User: I have two sequences to work from.
Target, the small subunit of exodeoxyribonuclease 7 from Ignavibacteria (possibly one domain of it): MAAKEEGFEYSLKRLQQIVETLEEGAVSLEDVMKMYEEGVELSKRCLMQLQQVELRLKKLSKEMNGRFQLSDEALKE
Binder, a 73-residue minibinder, as it starts: MSEEIIKKLDEMLEKYAKEPDSPFSKQARLLLRALKTFYKYPKKFGGDTDEVEKLAESVLKTMENILKILEKK

Modelled complex:
Amino acid sequence: MAAKEEGFEYSLKRLQQIVETLEEGAVSLEDVMKMYEEGVELSKRCLMQLQQVELRLKKLSKEMNGRFQLSDEALKE
Amino acid sequence: MSEEIIKKLDEMLEKYAKEPDSPFSKQARLLLRALKTFYKYPKKFGGDTDEVEKLAESVLKTMENILKILEKK
């Protein structure tokens, strides 16, 4: 099973190439449509990875809040 | 119209530009720039602007949530 980091990094690199090419504007209409479709697909993949990052950060935040609550209660006592 | 989503993308780009230069912040800015590009040229791309708009809204929400967690306050 490939690591999600490997797929995410590849998707970002390809997305960067697509964006740079489209911004330059020296691309045929047919190629623009292909790159647009690929770019949207890659962007969806990037969103999924961002959502995984968000989920990991939420779990980390809960762990820190639990530790803070424990420490804070101890001080009050 | 299209100005509203572009404005939101630009605002998020500015927020991530203030973050320390890291692989994550660079990746976030690239995605935001990409969505801005795909949204600005809908007729040239021949694509469904509604799909790009929904995608951009989801990305903006996710990125905003991440910033809130990182700020802790």
Where on the target does the binder sit?

Expert: It sits on a helical surface of the target that runs from Phe8 to Glu23 and from Val32 to Met64. Much of it is greasy, with Leu12, Leu15, Leu22, Tyr36, Leu47, Leu50 and Leu57, and charged residues such as Glu9, Lys44 and Glu54 lie among them. The binder covers it with its helices 2 and 3. The structures are models, and every effect on binding is calculated from the modelled interface, not measured in a lab.

User: Round one, then. On helix 2 of the binder, the mutation is tyrosine 41 to valine. What happens?

Expert: It is predicted to improve binding, so Val41 joins the running best. Tyr41 has no lasting contact with the target, whereas Val41 rests against the target's Val32 and Tyr36. A likely reason is that a small, greasy side chain suits this greasy patch better than a bulky one with a polar end.

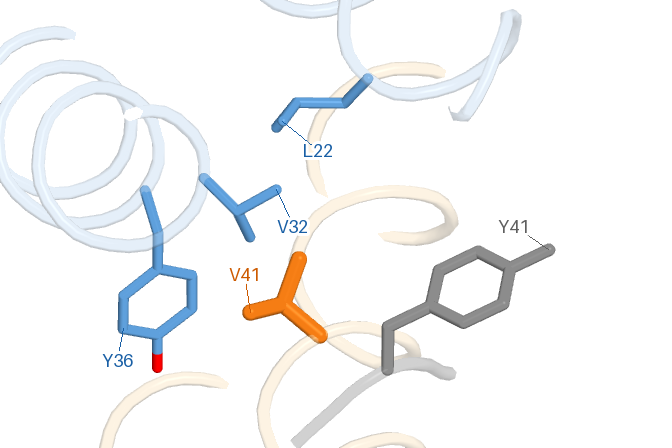
Tyrosine 41 to valine, with the old side chain in gray, the new one in orange and the target's Leu22, Val32 and Tyr36 in blue. These views use one predicted model apiece and draw its polar contacts as dashes; the text goes by what most predictions agree on, which may be fewer bonds.

User: Next is phenylalanine 38 to proline, also on helix 2. How does that do?

Expert: It is predicted to impair binding severely, and the running best keeps Phe38. That ring lies among the target's Leu15, Ile18, Val19, Leu22, Tyr36 and Gly39. Pro38 reaches none of them, and the modelled binder shifts on the target. The loss of a large greasy side chain probably matters, and so may proline's habit of disturbing helices.

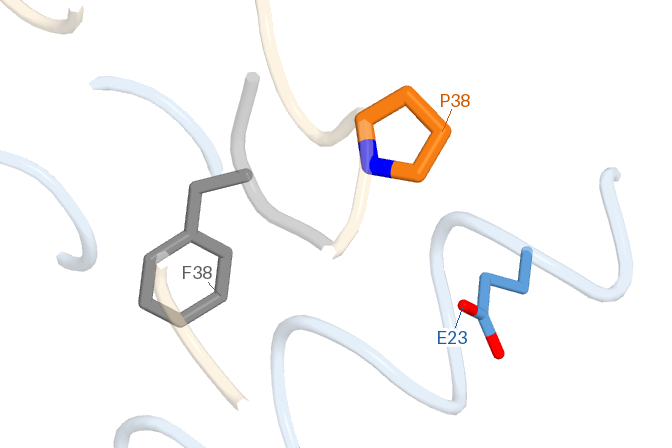
Phenylalanine 38 to proline, with the old binder laid onto the new pose and the target's Glu23 drawn.

User: This round combines four mutations: serine 25 to threonine, leucine 31 to valine and proline 42 to serine on helix 2, and glutamate 51 to glycine on helix 3. What is the result?

Expert: Predicted binding is essentially unchanged, and none of the four is kept. Residue 25 faces away from the target before and after, and residue 42 stays against the target's Tyr36. Leu31 touches Ser43, Cys46 and Leu50, while the shorter Val31 keeps only Cys46. Gly51 gives up a salt bridge with Lys44 and packing on Val40. The contacts don't explain why these losses cost so little, and the round can't say what each mutation does alone.

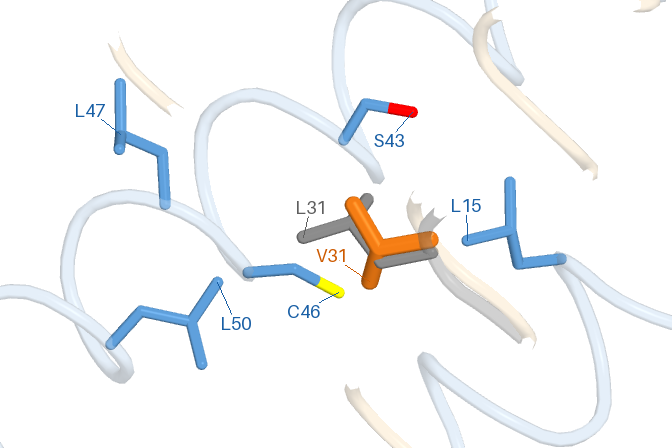
Leucine 31 to valine, near the target's Leu15, Ser43, Cys46, Leu47 and Leu50.

User: Another set of four: phenylalanine 24 to leucine and proline 42 to valine on helix 2, glycine 47 to methionine in the loop, and isoleucine 69 to leucine on helix 3. Does the set help or hurt?

Expert: The set outperforms the running best in silico, and all four mutations are carried forward. Met47 gives the loop a contact with the target's Tyr36 that Gly47, having no side chain, can't make. Val42 still touches Tyr36, and Leu69 still covers Leu57 and Lys58. Leu24 keeps Val53 but lets go of Leu50. The added greasy surface at Met47 may contribute, but the gain belongs to the set, since no mutation is tested alone.

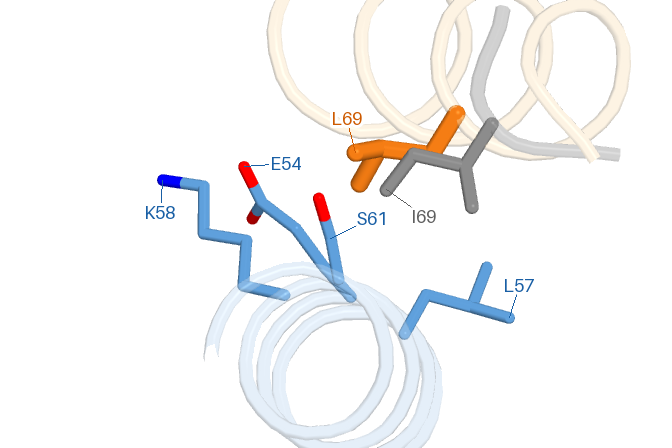
Isoleucine 69 to leucine, near the target's Glu54, Leu57, Lys58 and Ser61.

User: Now leucine 30 to phenylalanine and phenylalanine 45 to leucine on helix 2, with glutamate 51 to aspartate and valine 52 to phenylalanine on helix 3. What does the prediction say?

Expert: Predicted binding is reduced, so the running best stays as it is. Leu30 spans the target's Leu12, Leu15 and Gln16, but Phe30 holds only Leu12. Leu45 has a looser grip than Phe45 on the Val32 side. Asp51 loses both the salt bridge with Lys44 and the contact with Val40, perhaps because its side chain is shorter. Phe52 adds only light touches. The four can't be separated.

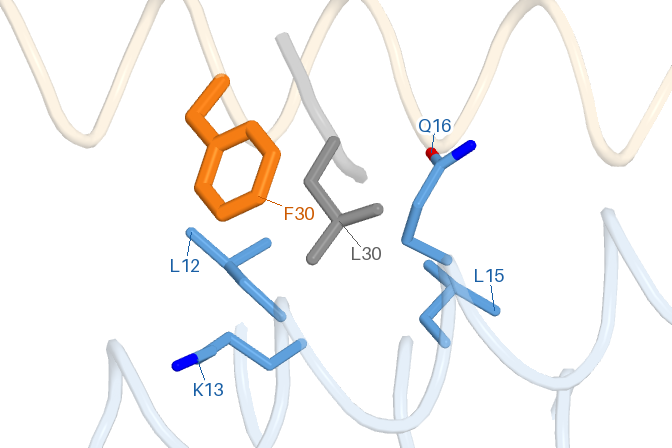
Leucine 30 to phenylalanine, near the target's Leu12, Lys13, Leu15 and Gln16.

User: What about a single mutation on helix 2, phenylalanine 45 to tyrosine?

Expert: Predicted binding barely moves, and Phe45 remains in the running best. Phe45 packs on the target's Leu29 and Val32. Tyr45 keeps Val32, moves onto Leu22 and hydrogen-bonds to that residue's backbone. The ring is kept, which may be why the change is tolerated, and the extra hydrogen bond brings no visible benefit.

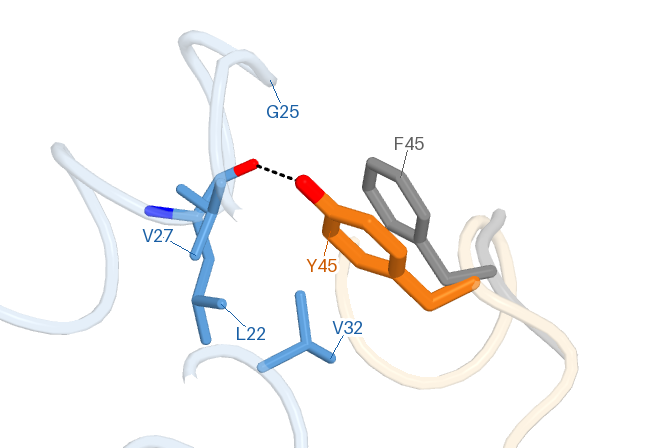
Phenylalanine 45 to tyrosine, with the old binder laid onto the new pose and the target's Leu22, Gly25, Val27 and Val32 drawn.

User: This round changes both ends of the chain: methionine 1 to serine and lysine 73 to glutamine. Any effect?

Expert: The pair is predicted to boost binding, and both mutations enter the running best. Neither original residue has a lasting contact with the target. Ser1 still has none, while Gln73 lightly brushes Leu57, Leu60, Ser61 and Met64. Elsewhere, the binder's Gln27 gains a hydrogen bond to Glu9. These contacts are too slight to explain the gain with confidence, or to divide it between the two.

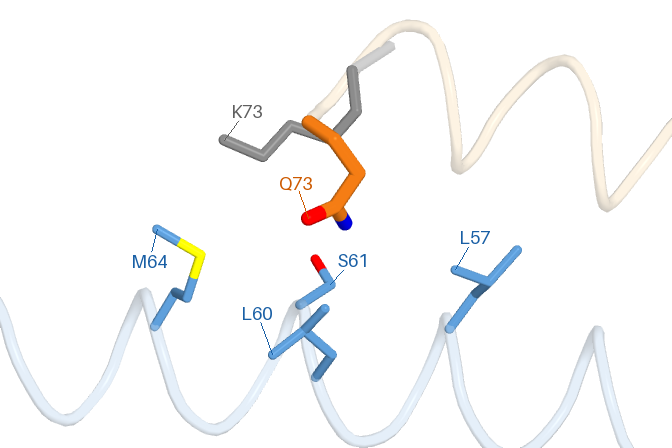
Lysine 73 to glutamine, near the target's Leu57, Leu60, Ser61 and Met64.

User: Next come leucine 30 to glycine on helix 2 and threonine 62 to tyrosine on helix 3. Where does that leave binding?

Expert: About where it was: predicted binding is unchanged, and neither mutation is kept. In the running best, Leu30 only grazes the target's Leu12 and Gln16, and Gly30 does the same. Tyr62 keeps Thr62's contacts with Leu50, Gln51 and Glu54 and adds Leu47. The larger side chain evidently fits, but its extra contact earns nothing clear, and a small cost at residue 30 could be hidden in the pair.

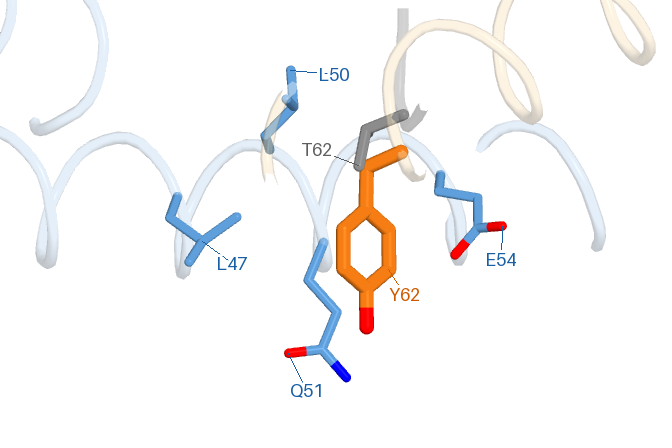
Threonine 62 to tyrosine, near the target's Leu47, Leu50, Gln51 and Glu54.

User: Four more together: proline 23 to alanine and alanine 34 to leucine on helix 2, then valine 59 to phenylalanine and leucine 69 to tyrosine on helix 3. How do they fare?

Expert: They underperform in silico, and the running best is unchanged. Ala34 sits on the target's Leu15, whereas Leu34 moves to Leu12 and Gln16. Phe59 and Tyr69 each gain a neighbor, Leu50 and Ser61 respectively, and residue 23 touches nothing either way. As contacts are mostly gained, they don't explain the loss. Crowding from three larger side chains is one possibility.

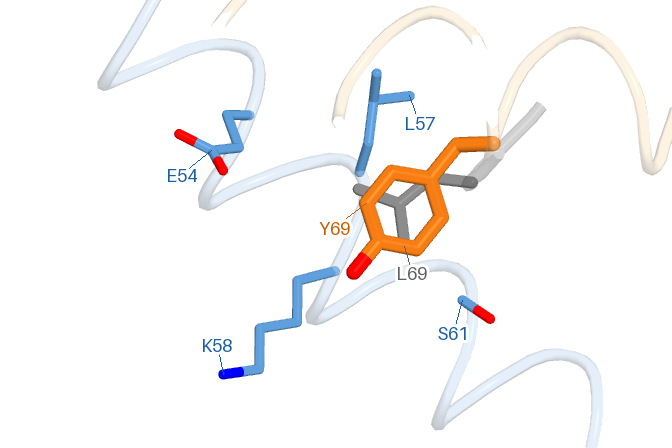
Leucine 69 to tyrosine, near the target's Glu54, Leu57, Lys58 and Ser61.

User: Now leucine 31 to lysine and phenylalanine 45 to valine on helix 2, with leucine 55 to arginine and leucine 70 to asparagine on helix 3. What is expected?

Expert: A large drop: the set is expected to reduce affinity sharply, and it is dropped. Leu31 lies among the target's Phe8, Leu12, Cys46 and Leu50. Lys31 instead pairs with Glu9, and Arg55 pairs with Glu54, in a model where the binder sits differently. Asn70 all but loses the target. The new salt bridges apparently don't repay the greasy contacts given up, though no single mutation can be blamed.

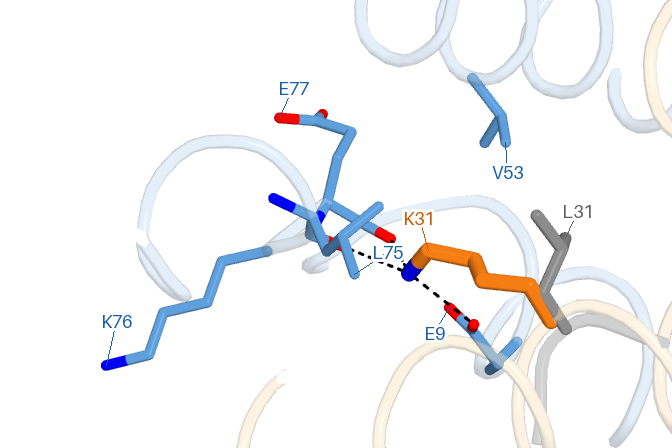
Leucine 31 to lysine, with the old binder laid onto the new pose and the target's Glu9, Val53, Leu75, Lys76 and Glu77 drawn.

User: Residue 31 comes up again, this time leucine to valine, along with valine 41 to alanine on helix 2, methionine 47 to arginine in the loop and lysine 54 to glutamate on helix 3. Better or worse?

Expert: Far worse: the combination is predicted to diminish binding greatly, and nothing is kept. Val31 holds the target's Phe8 and Leu12 but loses Cys46 and Leu50. Ala41 only skims Leu22, where Val41 also covers Glu23. Arg47 still reaches Met33 and Tyr36, and residue 54 touches nothing in either form. Trimming two greasy side chains is a plausible cause, but leucine 31 to valine also appears in an earlier set that is roughly neutral, so its own effect stays open.

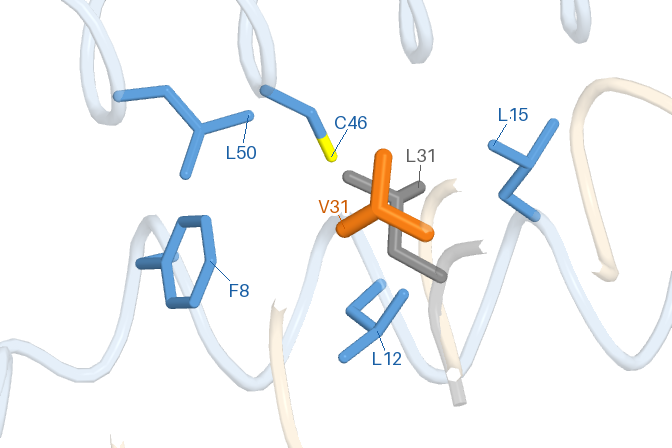
Leucine 31 to valine, near the target's Phe8, Leu12, Leu15, Cys46 and Leu50.

User: Here is a single mutation on helix 3, isoleucine 66 to leucine. Does such a close relative matter?

Expert: Yes. It is predicted to impair binding by a wide margin, so Ile66 stays. Ile66 packs on the target's Val53, Glu54 and Leu57. Leu66 keeps the first two and picks up Leu50, but loses Leu57. The two side chains are equally large and greasy and differ only in where they branch, so shape is the likely issue. Even so, the contacts hardly account for so big a drop.

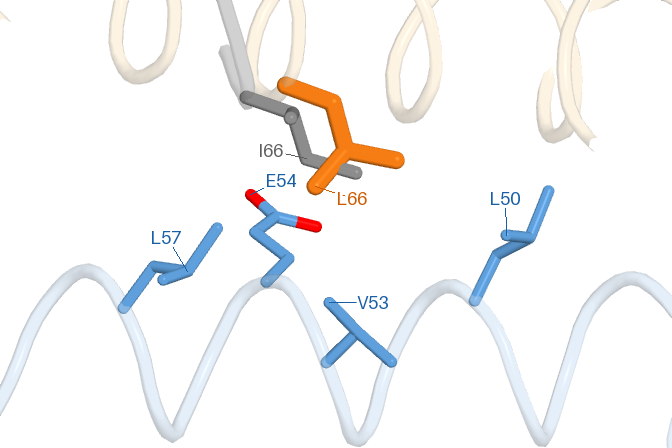
Isoleucine 66 to leucine, near the target's Leu50, Val53, Glu54 and Leu57.

User: Next, aspartate 48 to phenylalanine in the loop and leucine 55 to valine on helix 3. What is the outcome?

Expert: Predicted binding is strongly reduced, and both mutations are discarded. Asp48 makes a hydrogen bond to the target's Tyr36 through its backbone, and Phe48 has no lasting contact. Val55 stays on Lys44 but trades Val40 for Ser43. Gln27 also loses its contacts with Glu9. A shorter side chain at 55 may fill the site less well, but the pair doesn't show which mutation does the damage.

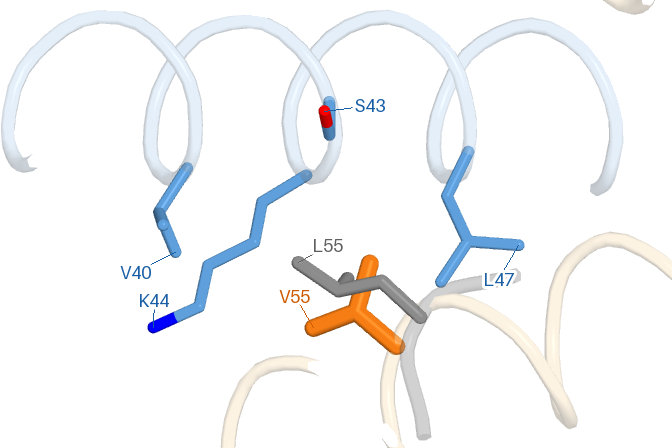
Leucine 55 to valine, near the target's Val40, Ser43, Lys44 and Leu47.

User: And aspartate 48 to tyrosine, by itself?

Expert: This one is neutral, with predicted binding about the same, and Asp48 is retained. Tyr48 makes the same backbone hydrogen bond to the target's Tyr36. Since the side chain isn't part of that bond, it is reasonable that it can change without much effect.

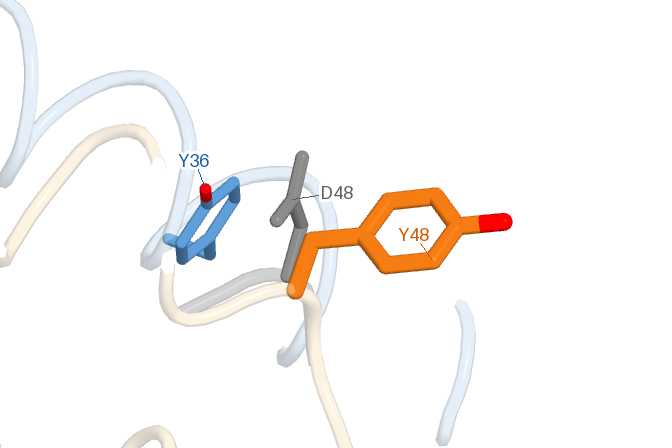
Aspartate 48 to tyrosine, near the target's Tyr36.

User: Back on helix 2, leucine 31 to tyrosine, with nothing else changed. What now?

Expert: It is expected to reduce affinity drastically, and Leu31 stays. Tyr31 packs on the target's Leu50, Val53 and Leu57 and hydrogen-bonds to the backbone of Leu50, but it leaves Phe8, Leu12 and Cys46, and the whole binder takes a different pose. Tyrosine is probably too large, or too polar at its tip, for the spot that Leu31 fills.

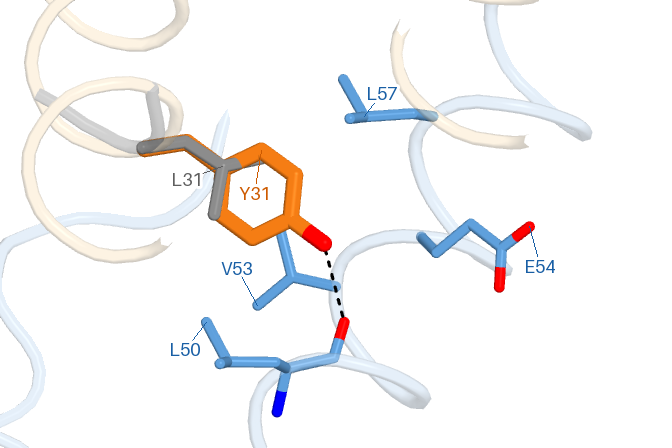
Leucine 31 to tyrosine, with the old binder laid onto the new pose and the target's Leu50, Val53, Glu54 and Leu57 drawn.

User: Try phenylalanine 45 to tyrosine together with aspartate 48 to tryptophan. How does the pair do?

Expert: The pair underperforms the running best in silico and isn't adopted. Tyr45 keeps the target's Val32 but loses Leu22, and Trp48 makes no lasting contact, so the backbone hydrogen bond to Tyr36 is gone. Tyrosine 45 alone is neutral in an earlier background, which points toward Trp48, perhaps through its bulk, without proving it.

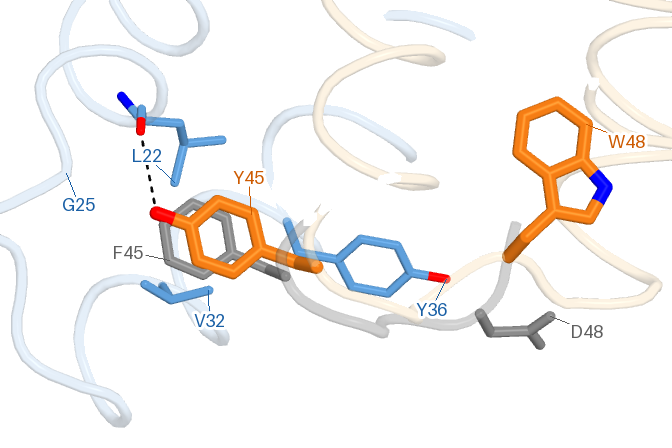
Phenylalanine 45 to tyrosine and aspartate 48 to tryptophan, near the target's Leu22, Gly25, Val32 and Tyr36.

User: What if phenylalanine 45 becomes leucine, alone?

Expert: Predicted binding is unchanged, more or less, and Phe45 remains. Leu45 keeps the target's Leu22 and gives up Val32. Leucine is smaller but still greasy, which seems to be enough here.

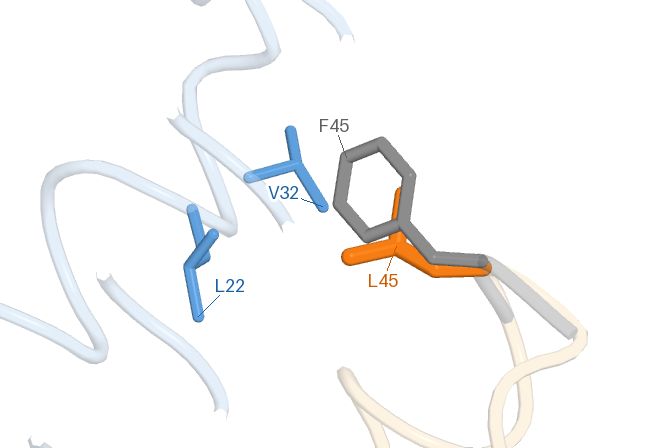
Phenylalanine 45 to leucine, near the target's Leu22 and Val32.

User: Now leucine 31 to arginine with phenylalanine 45 to asparagine, both on helix 2. Which way does it go?

Expert: Steeply down: the pair is predicted to impair binding badly, and the running best stands. Arg31 still touches the target's Phe8, Cys46 and Leu50 and gains hydrogen bonds to Gln49 and to the backbone of Phe8, but it loses Leu12. Asn45 touches nothing. Placing charged and polar groups where greasy ones sat is the likely problem, with the two shares unresolved.

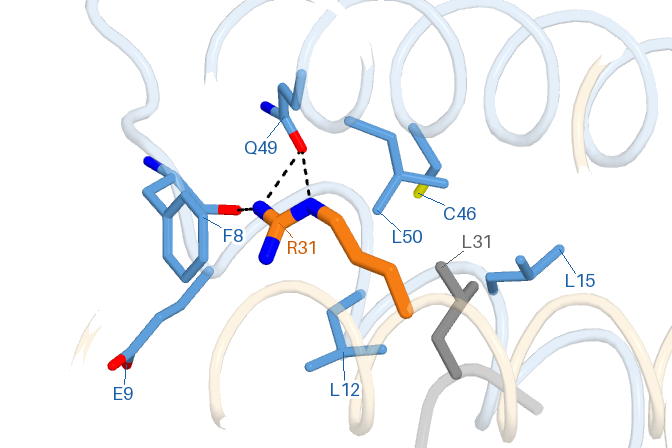
Leucine 31 to arginine, near the target's Phe8, Glu9, Leu12, Leu15, Cys46, Gln49 and Leu50.

User: On helix 3, asparagine 65 to aspartate. What does that do?

Expert: Predicted binding is hugely diminished, and Asn65 is kept. Asn65 packs on the target's Glu54 and hydrogen-bonds to it. Asp65 has no lasting contact, and the binder settles in a different pose. The simplest reading is charge: aspartate and glutamate are both negative and repel each other.

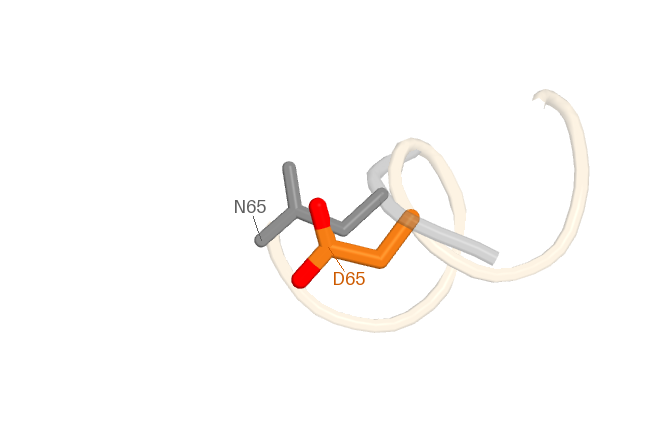
Asparagine 65 to aspartate, with the old binder laid onto the new pose and no target residue close enough to be drawn.

User: So which design is the overall best?

Expert: It is the one that holds the mutations from the tyrosine 41 round, the round that brings in Met47, and the round at the chain ends. It is predicted to bind far better than the starting design, and its modelled interface is confident. Whether it binds in reality is unknown.
Best design: SSEEIIKKLDEMLEKYAKEPDSPLSKQARLLLRALKTFYKVVKKFGMDTDEVEKLAESVLKTMENILKLLEKQ

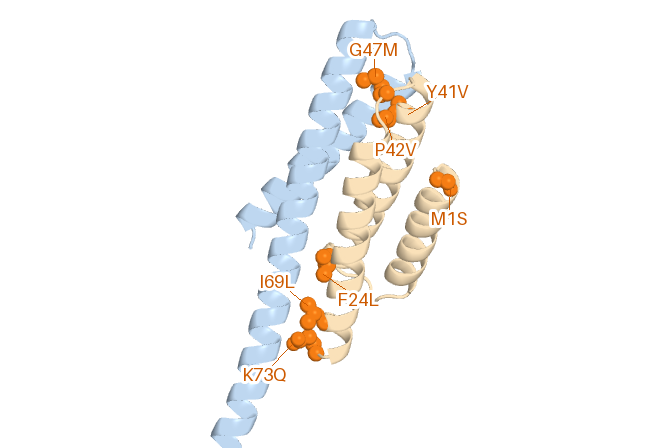
The whole final complex, with the target in pale blue, the binder in pale orange and the side chains that differ from the start as orange spheres.

User: What does this target want from a binder?

Expert: The predictions favor a greasy core with a few well-placed polar contacts. On helix 2, residue 31 should be leucine, set among Phe8, Leu12, Cys46 and Leu50. Tyrosine alone is predicted to do great harm there, lysine and arginine appear only in sets that fail, and valine is uncertain. Residue 38 favors phenylalanine, and proline is one to avoid. Residue 41 favors valine over tyrosine. Residue 45 accepts phenylalanine, tyrosine or leucine, so it needs a greasy or aromatic side chain more than an exact one; asparagine there is seen only in a failing pair.

On helix 3, residue 66 favors isoleucine, even over leucine. Residue 65 favors asparagine beside Glu54, where a negative charge is to be avoided. Leucine at 55 looks worth keeping, although both replacements come with other mutations. Glu51 pairs with Lys44, yet one set without that salt bridge is neutral, so its value is unclear.

In the loop, Met47 arrives with a set that helps, and residue 48 meets Tyr36 through its backbone. Tyrosine is tolerated at 48, while phenylalanine and tryptophan appear only in pairs that lose. The broader lesson is that a new hydrogen bond or salt bridge doesn't, in these predictions, make up for lost greasy packing or a displaced pose.